# Side-chain swaps in a nanobody against ribosomal protein uL22

The surface that the nanobody covered on large ribosomal subunit protein uL22 was a largely helical patch of exposed aliphatic and aromatic side chains, bordered by loops carrying both basic and acidic residues.

Target sequence: MSKVLIVAKGMGLKSTPSKLNLVADLIRGKDVSVAMMYLKFCRKKSAGYISKVLKSAVANAQANYNIDLDNLYVKEVLVGKSFSLRRIHARARGKACRVYKHYGNVIIKLFERI

Starting nanobody (VHH) sequence: QVQLVESGGGLVQAGGSLRLSCAASGFIEEDSLFHWYRQAPGKEREWVAAILTSEGDTHYADSVKGRFTISRDNAKNTVYLQMNSLKPEDTAVYYCNVAVREGDSGLKSYWGQGTQVTVSS

All structures and outcomes were computed, with each verdict resting on a structure prediction model's interface score and not on an experiment. Residues are numbered sequentially along each chain, not by an antibody scheme.

In the starting model, target Val34, Met37, Tyr38 and Phe41 formed a helical face that met residues from all three nanobody CDRs and the framework. Around it, binder Glu55 and Asp57 formed salt bridges with target Lys40, and binder Lys65 formed one with target Asp70. Each mutant was made from, and compared with, the current lead, meaning the best design up to that point.

## CDR1 and CDR3 around target Phe41 and the adjoining loop

Swapping binder Ser105 to Gly in CDR3 left the score essentially unchanged, and the starting design remained the current lead. Both residues only grazed target Lys44. Elsewhere, binder Trp47 gained contact with target Ser33, binder Leu107 lost contact with target Cys42, and binder His35 lost its hydrogen bond and packing with target Tyr38. The level result suggested that these His35 contacts contributed little, or that their loss was offset.

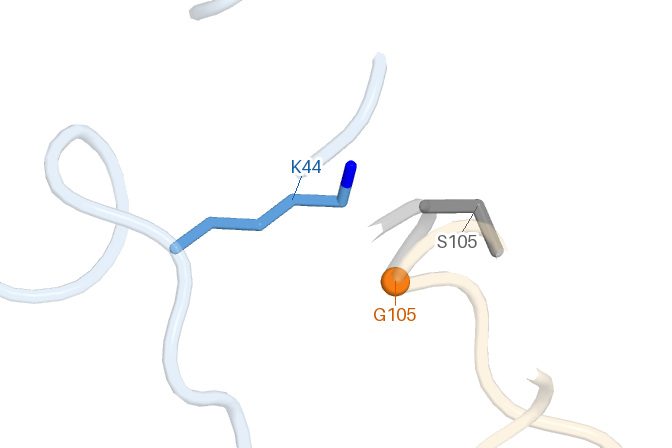
Binder Ser105 to Gly beside target Lys44, with the old side chain in gray, the new one in orange and the target in blue. Dashes in these pictures mark polar contacts in a single prediction; the text goes by what most predictions agree on, which may be fewer bonds.

The Leu33 to Met mutant, in the binder's CDR1, was on a par with the current lead and was not kept. Methionine lay against target Met37, Tyr38 and Phe41, just as leucine had. The two side chains are nonpolar and similar in volume, which probably let either one cover this hydrophobic stretch of helix.

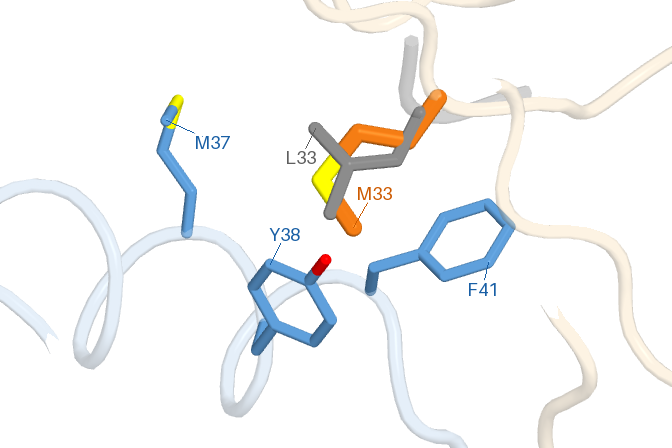
Binder Leu33 to Met with target Met37, Tyr38 and Phe41.

Changing binder Leu107 to Phe in CDR3 made no appreciable difference, so leucine stayed. The ring preserved the contacts with target Leu26, Phe41 and Cys42 and also reached Tyr38. Binder Trp47 and Leu52 picked up target Ser33 and Met37, respectively, while binder His35 lost its hydrogen bond to Tyr38. The site appeared to have room for a larger hydrophobic group, although the added contacts brought no net benefit.

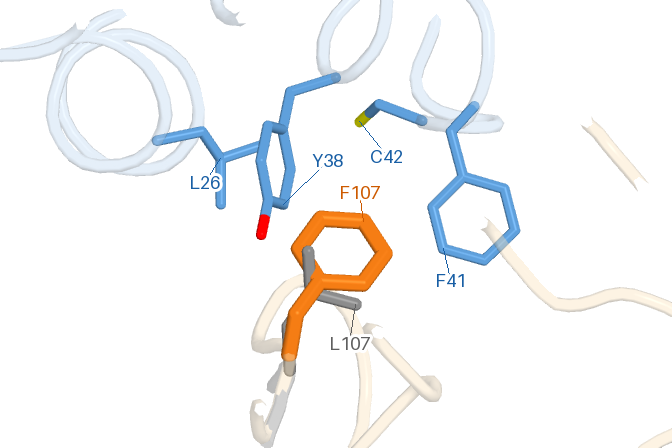
Binder Leu107 to Phe with target Leu26, Tyr38, Phe41 and Cys42, the earlier binder superposed on the new pose.

The binder's CDR3 swap Val100 to Ile was neutral by the score and was set aside. Valine made only glancing contact with target Phe41, and the extra carbon of isoleucine did not change that. This side chain probably had little direct part in the interface.

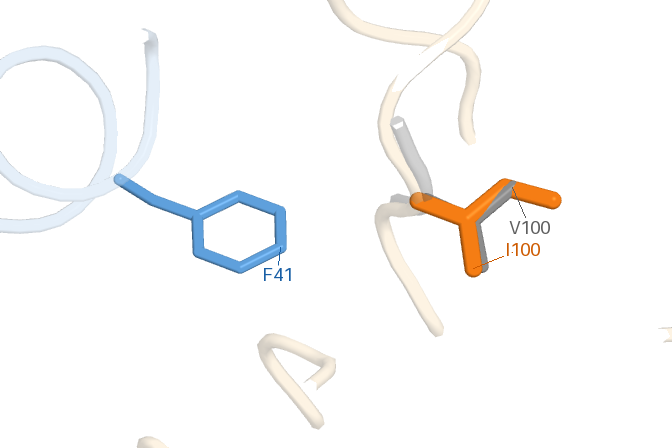
Binder Val100 to Ile near target Phe41.

Binder Leu33 to Glu produced a large predicted loss and was discarded. Leucine had rested on target Met37, Tyr38 and Phe41, whereas the mutant could not be placed on the target with confidence, so its contacts were unknown. A likely cause was the cost of stripping water from a carboxylate and burying it among largely nonpolar side chains.

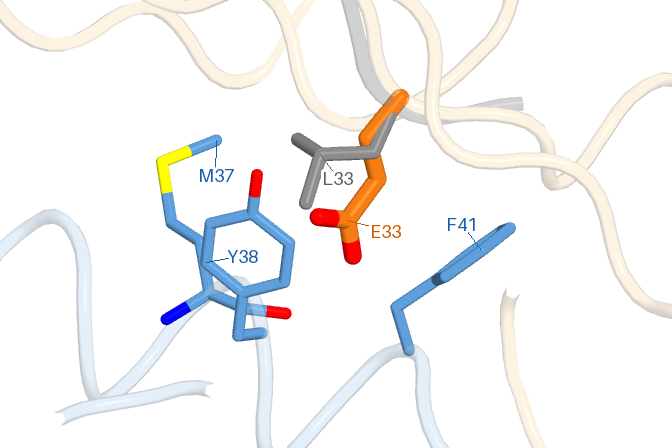
Binder Leu33 to Glu, shown with target Met37, Tyr38 and Phe41.

With Arg101 to Asn in CDR3, the nanobody was far inferior by the score, and arginine was retained. Arginine had hydrogen-bonded to the backbone of target Phe41 and lain against Phe41 and Arg43, despite sharing the latter's positive charge. No reliable complex emerged for the mutant. Asparagine can also donate hydrogen bonds, but it was probably too short and polar to reproduce that combination of reach and packing.

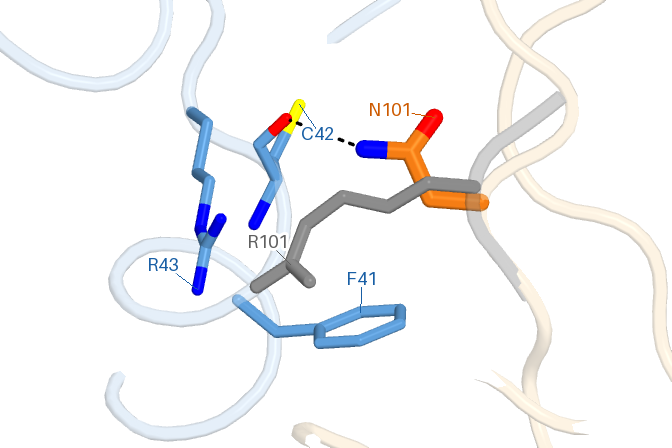
Binder Arg101 to Asn with target Phe41, Cys42 and Arg43.

Neither gain nor loss was predicted for binder Ser105 to Glu, and the current lead stood. Glutamate, like serine, merely brushed target Lys44, and no salt bridge formed despite the opposite charges. Together with the glycine mutant, this pointed to a tolerant position where side-chain identity mattered little.

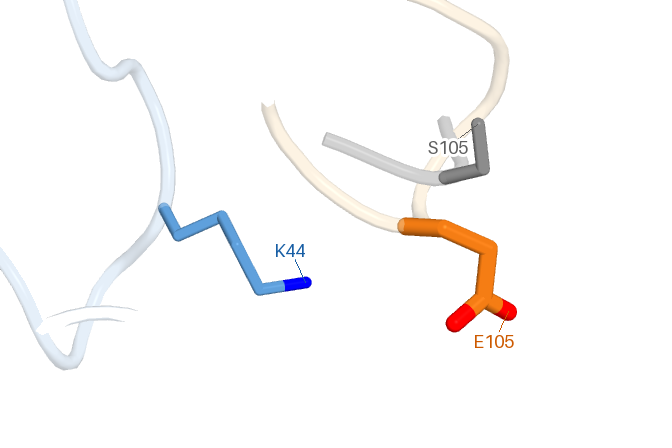
Binder Ser105 to Glu beside target Lys44.

The swap of binder Leu33 to Val gave a large predicted loss and was not carried forward. The model no longer settled on a dependable binding mode. Valine is hydrophobic, but it is shorter than leucine and branches next to the backbone, so it may have failed to span target Met37, Tyr38 and Phe41. Read alongside the methionine and glutamate mutants, this implied that position 33 needed length as well as nonpolar character.

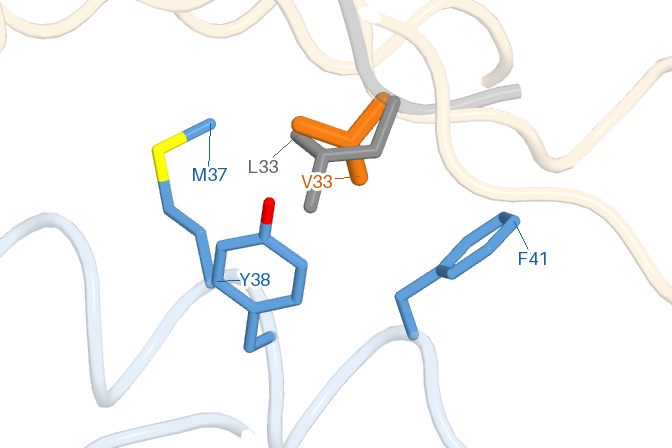
Binder Leu33 to Val, shown with target Met37, Tyr38 and Phe41.

The binder mutant Leu107 to Gln was far inferior to the current lead by the score and was dropped. Leucine had sat among target Leu26, Phe41 and Cys42, but with glutamine the placement of the nanobody became uncertain. Because the two side chains are of broadly similar size, the polar amide was the more plausible cause.

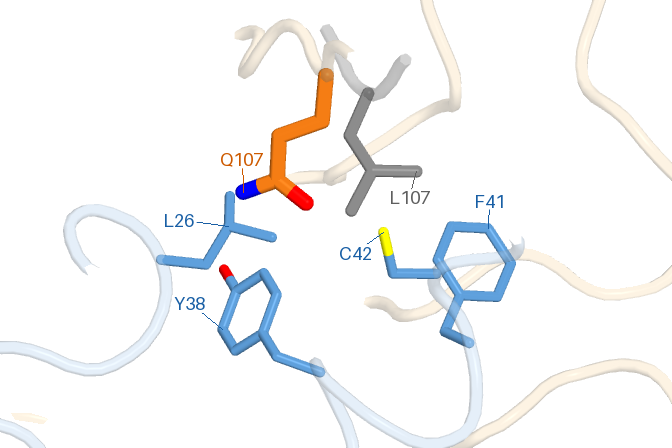
Binder Leu107 to Gln with target Leu26, Tyr38, Phe41 and Cys42.

Swapping binder Leu107 to Glu led to a large predicted loss as well, leaving the current lead in place. Again there was no trustworthy complex from which to read new contacts. With leucine and phenylalanine accepted and both glutamine and glutamate strongly disfavored, the patch around target Leu26 and Phe41 seemed to require a hydrophobic partner.

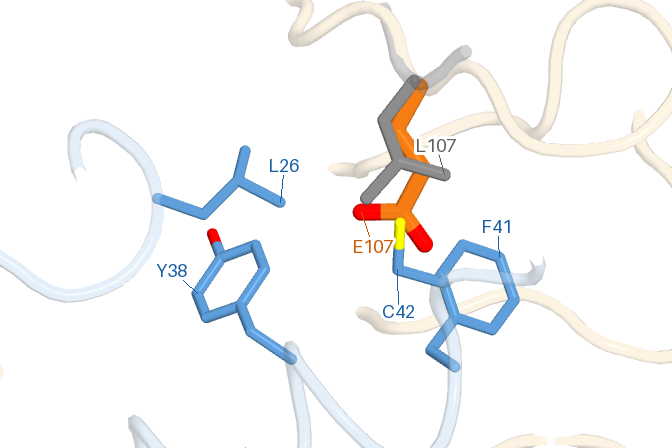
Binder Leu107 to Glu with target Leu26, Tyr38, Phe41 and Cys42.

## The surroundings of target Tyr38

His35 to Leu, in the binder's CDR1, was superior by the score, and this mutant became the current lead. Histidine had both packed against and hydrogen-bonded to target Tyr38. Leucine gave up the bond, kept the packing and extended it to target Val34, while binder Trp47 gained contact with target Ser33. Nonpolar coverage of Val34 and Tyr38 was apparently worth more than the hydrogen bond, in keeping with the earlier mutants that had lost that bond without penalty.

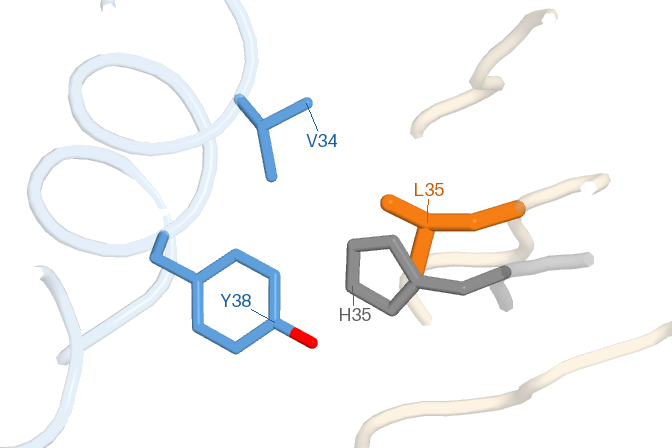
Binder His35 to Leu with target Val34 and Tyr38.

Changing binder Ser109 to Asp, late in CDR3, brought a predicted gain, and the current lead now carried both Leu35 and Asp109. Serine had made no consistent contact with the target. Aspartate lay against target Tyr38 and formed a hydrogen bond with it. A carboxylate is a good acceptor for a tyrosine hydroxyl, so the swap may have supplied a polar partner for a residue whose ring was already covered by binder leucines.

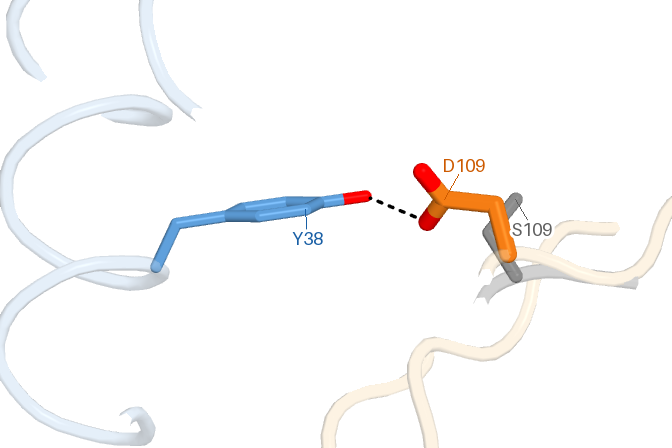
Binder Ser109 to Asp beside target Tyr38.

The binder's Asp109 to Gln mutant was far inferior by the score, so aspartate stayed. Glutamine still packed against and hydrogen-bonded to target Tyr38, and binder Tyr37 added a hydrogen bond to the same residue. Farther away, binder Leu52 lost contact with target Lys40, and a backbone hydrogen bond between binder Asp104 and target Lys44 disappeared. These changes did not readily explain so large a loss. Aspartate's shorter reach, or its negative charge at a site that included target Lys30, may have mattered, although no salt bridge to that lysine was seen.

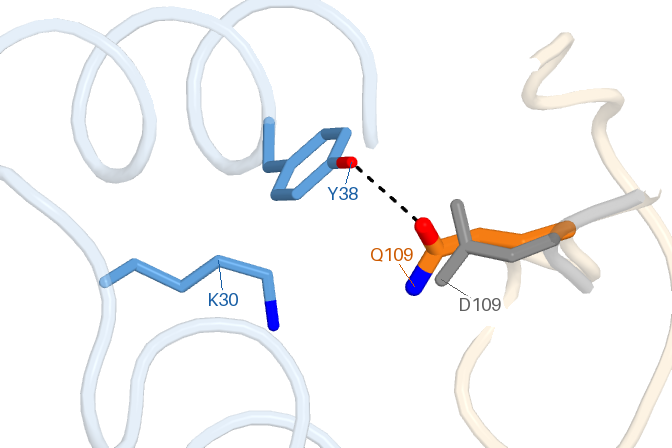
Binder Asp109 to Gln with target Lys30 and Tyr38.

## The two ends of the helical face

For binder Arg101 to Pro, a loss was predicted, and the swap was not adopted. Proline stayed against target Phe41 but gave up the hydrogen bond to that residue's backbone and the contact with target Arg43. Proline has no hydrogen-bond donor and also restricts the shape of a loop, and either property could have contributed. Removing the like-charge pairing with Arg43 evidently did not make up the difference.

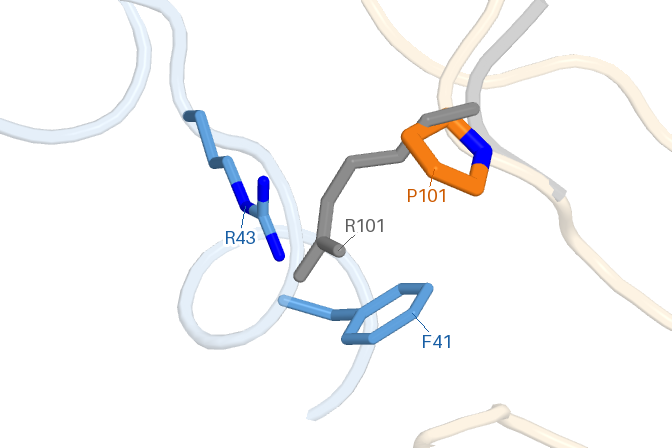
Binder Arg101 to Pro with target Phe41 and Arg43.

The CDR2 swap Ala50 to Tyr made the nanobody superior by the score, and it joined Leu35 and Asp109 in the current lead. Alanine had reached only target Met37, whereas tyrosine covered both Val34 and Met37. Nearby, binder Trp47 gained contact with target Asp31, and binder His59 traded its packing on Met37 for hydrogen bonds to target Ser33 and Asp70. The gain plausibly came from the ring filling spare room over the helix, from the rearranged neighbors, or from both.

This mutant also lost the contact of binder Leu52 with target Lys40 and the backbone hydrogen bond of binder Asp104 with target Lys44. The same contacts had vanished with Asp109 to Gln, so they were unlikely to account for that mutant's large loss on their own.

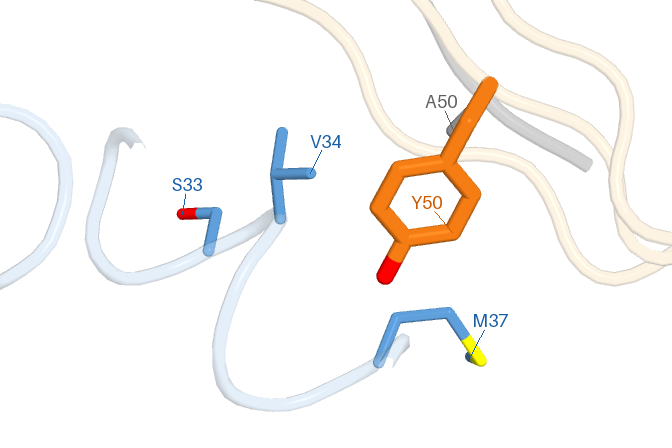
Binder Ala50 to Tyr with target Ser33, Val34 and Met37.

Binder Arg101 to Tyr resulted in a large predicted loss, and the current lead was unchanged. Tyrosine lay against target Arg43 but lost both the packing and the backbone hydrogen bond with target Phe41. A new salt bridge joined binder Glu29 to target Arg43, while binder His59 lost its bond to target Ser33 and binder Ser105 lost contact with target Leu22 and Leu26. With asparagine, proline and tyrosine all inferior, arginine's advantage probably lay in packing against Phe41 while also reaching its backbone.

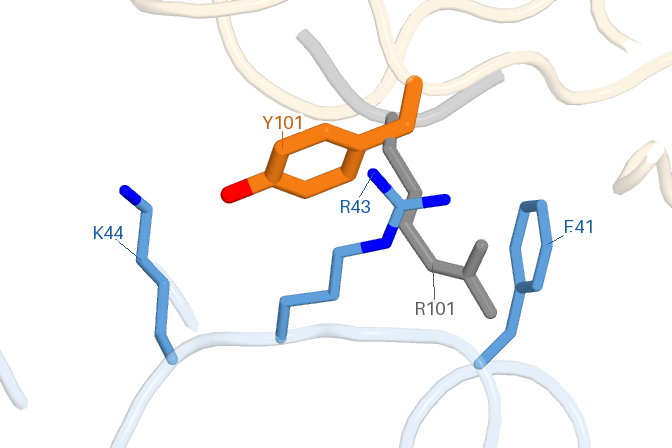
Binder Arg101 to Tyr with target Phe41, Arg43 and Lys44.

## The interface as a whole

The best design overall combined His35 to Leu, Ala50 to Tyr and Ser109 to Asp. It was far superior to the starting nanobody by the score, and its interface was predicted with confidence.

Final nanobody sequence: QVQLVESGGGLVQAGGSLRLSCAASGFIEEDSLFLWYRQAPGKEREWVAYILTSEGDTHYADSVKGRFTISRDNAKNTVYLQMNSLKPEDTAVYYCNVAVREGDSGLKDYWGQGTQVTVSS

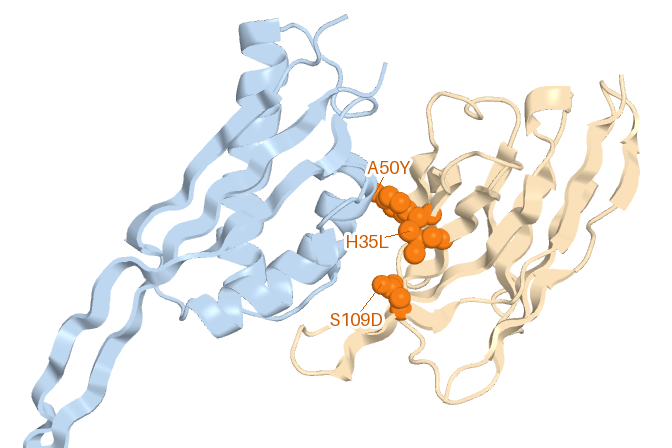
The whole final complex, with the target in pale blue, the binder in pale orange and the side chains that differ from the start as orange spheres.

The predictions favored a binder that covered target Leu26, Val34, Met37, Tyr38 and Phe41 with sizeable hydrophobic side chains. That meant leucine or methionine at binder position 33, leucine or phenylalanine at 107, leucine at 35 and tyrosine at 50, with the last two both reaching Val34.

Around this core, they favored specific polar partners: binder Arg101 for the backbone of target Phe41, and binder Asp109 for target Tyr38. In the final model, binder Asn97 also hydrogen-bonded to Tyr38, and binder His59 and Lys65 engaged target Asp70, although no swap tested these positions. The swaps tried at binder positions 100 and 105 made no appreciable difference.

The choices to avoid, according to the predictions, were glutamate or the shorter valine at 33, polar or acidic side chains at 107, glutamine in place of Asp109, and replacements for Arg101 that gave up its hold on Phe41, even when they relieved an apparent charge conflict with target Arg43.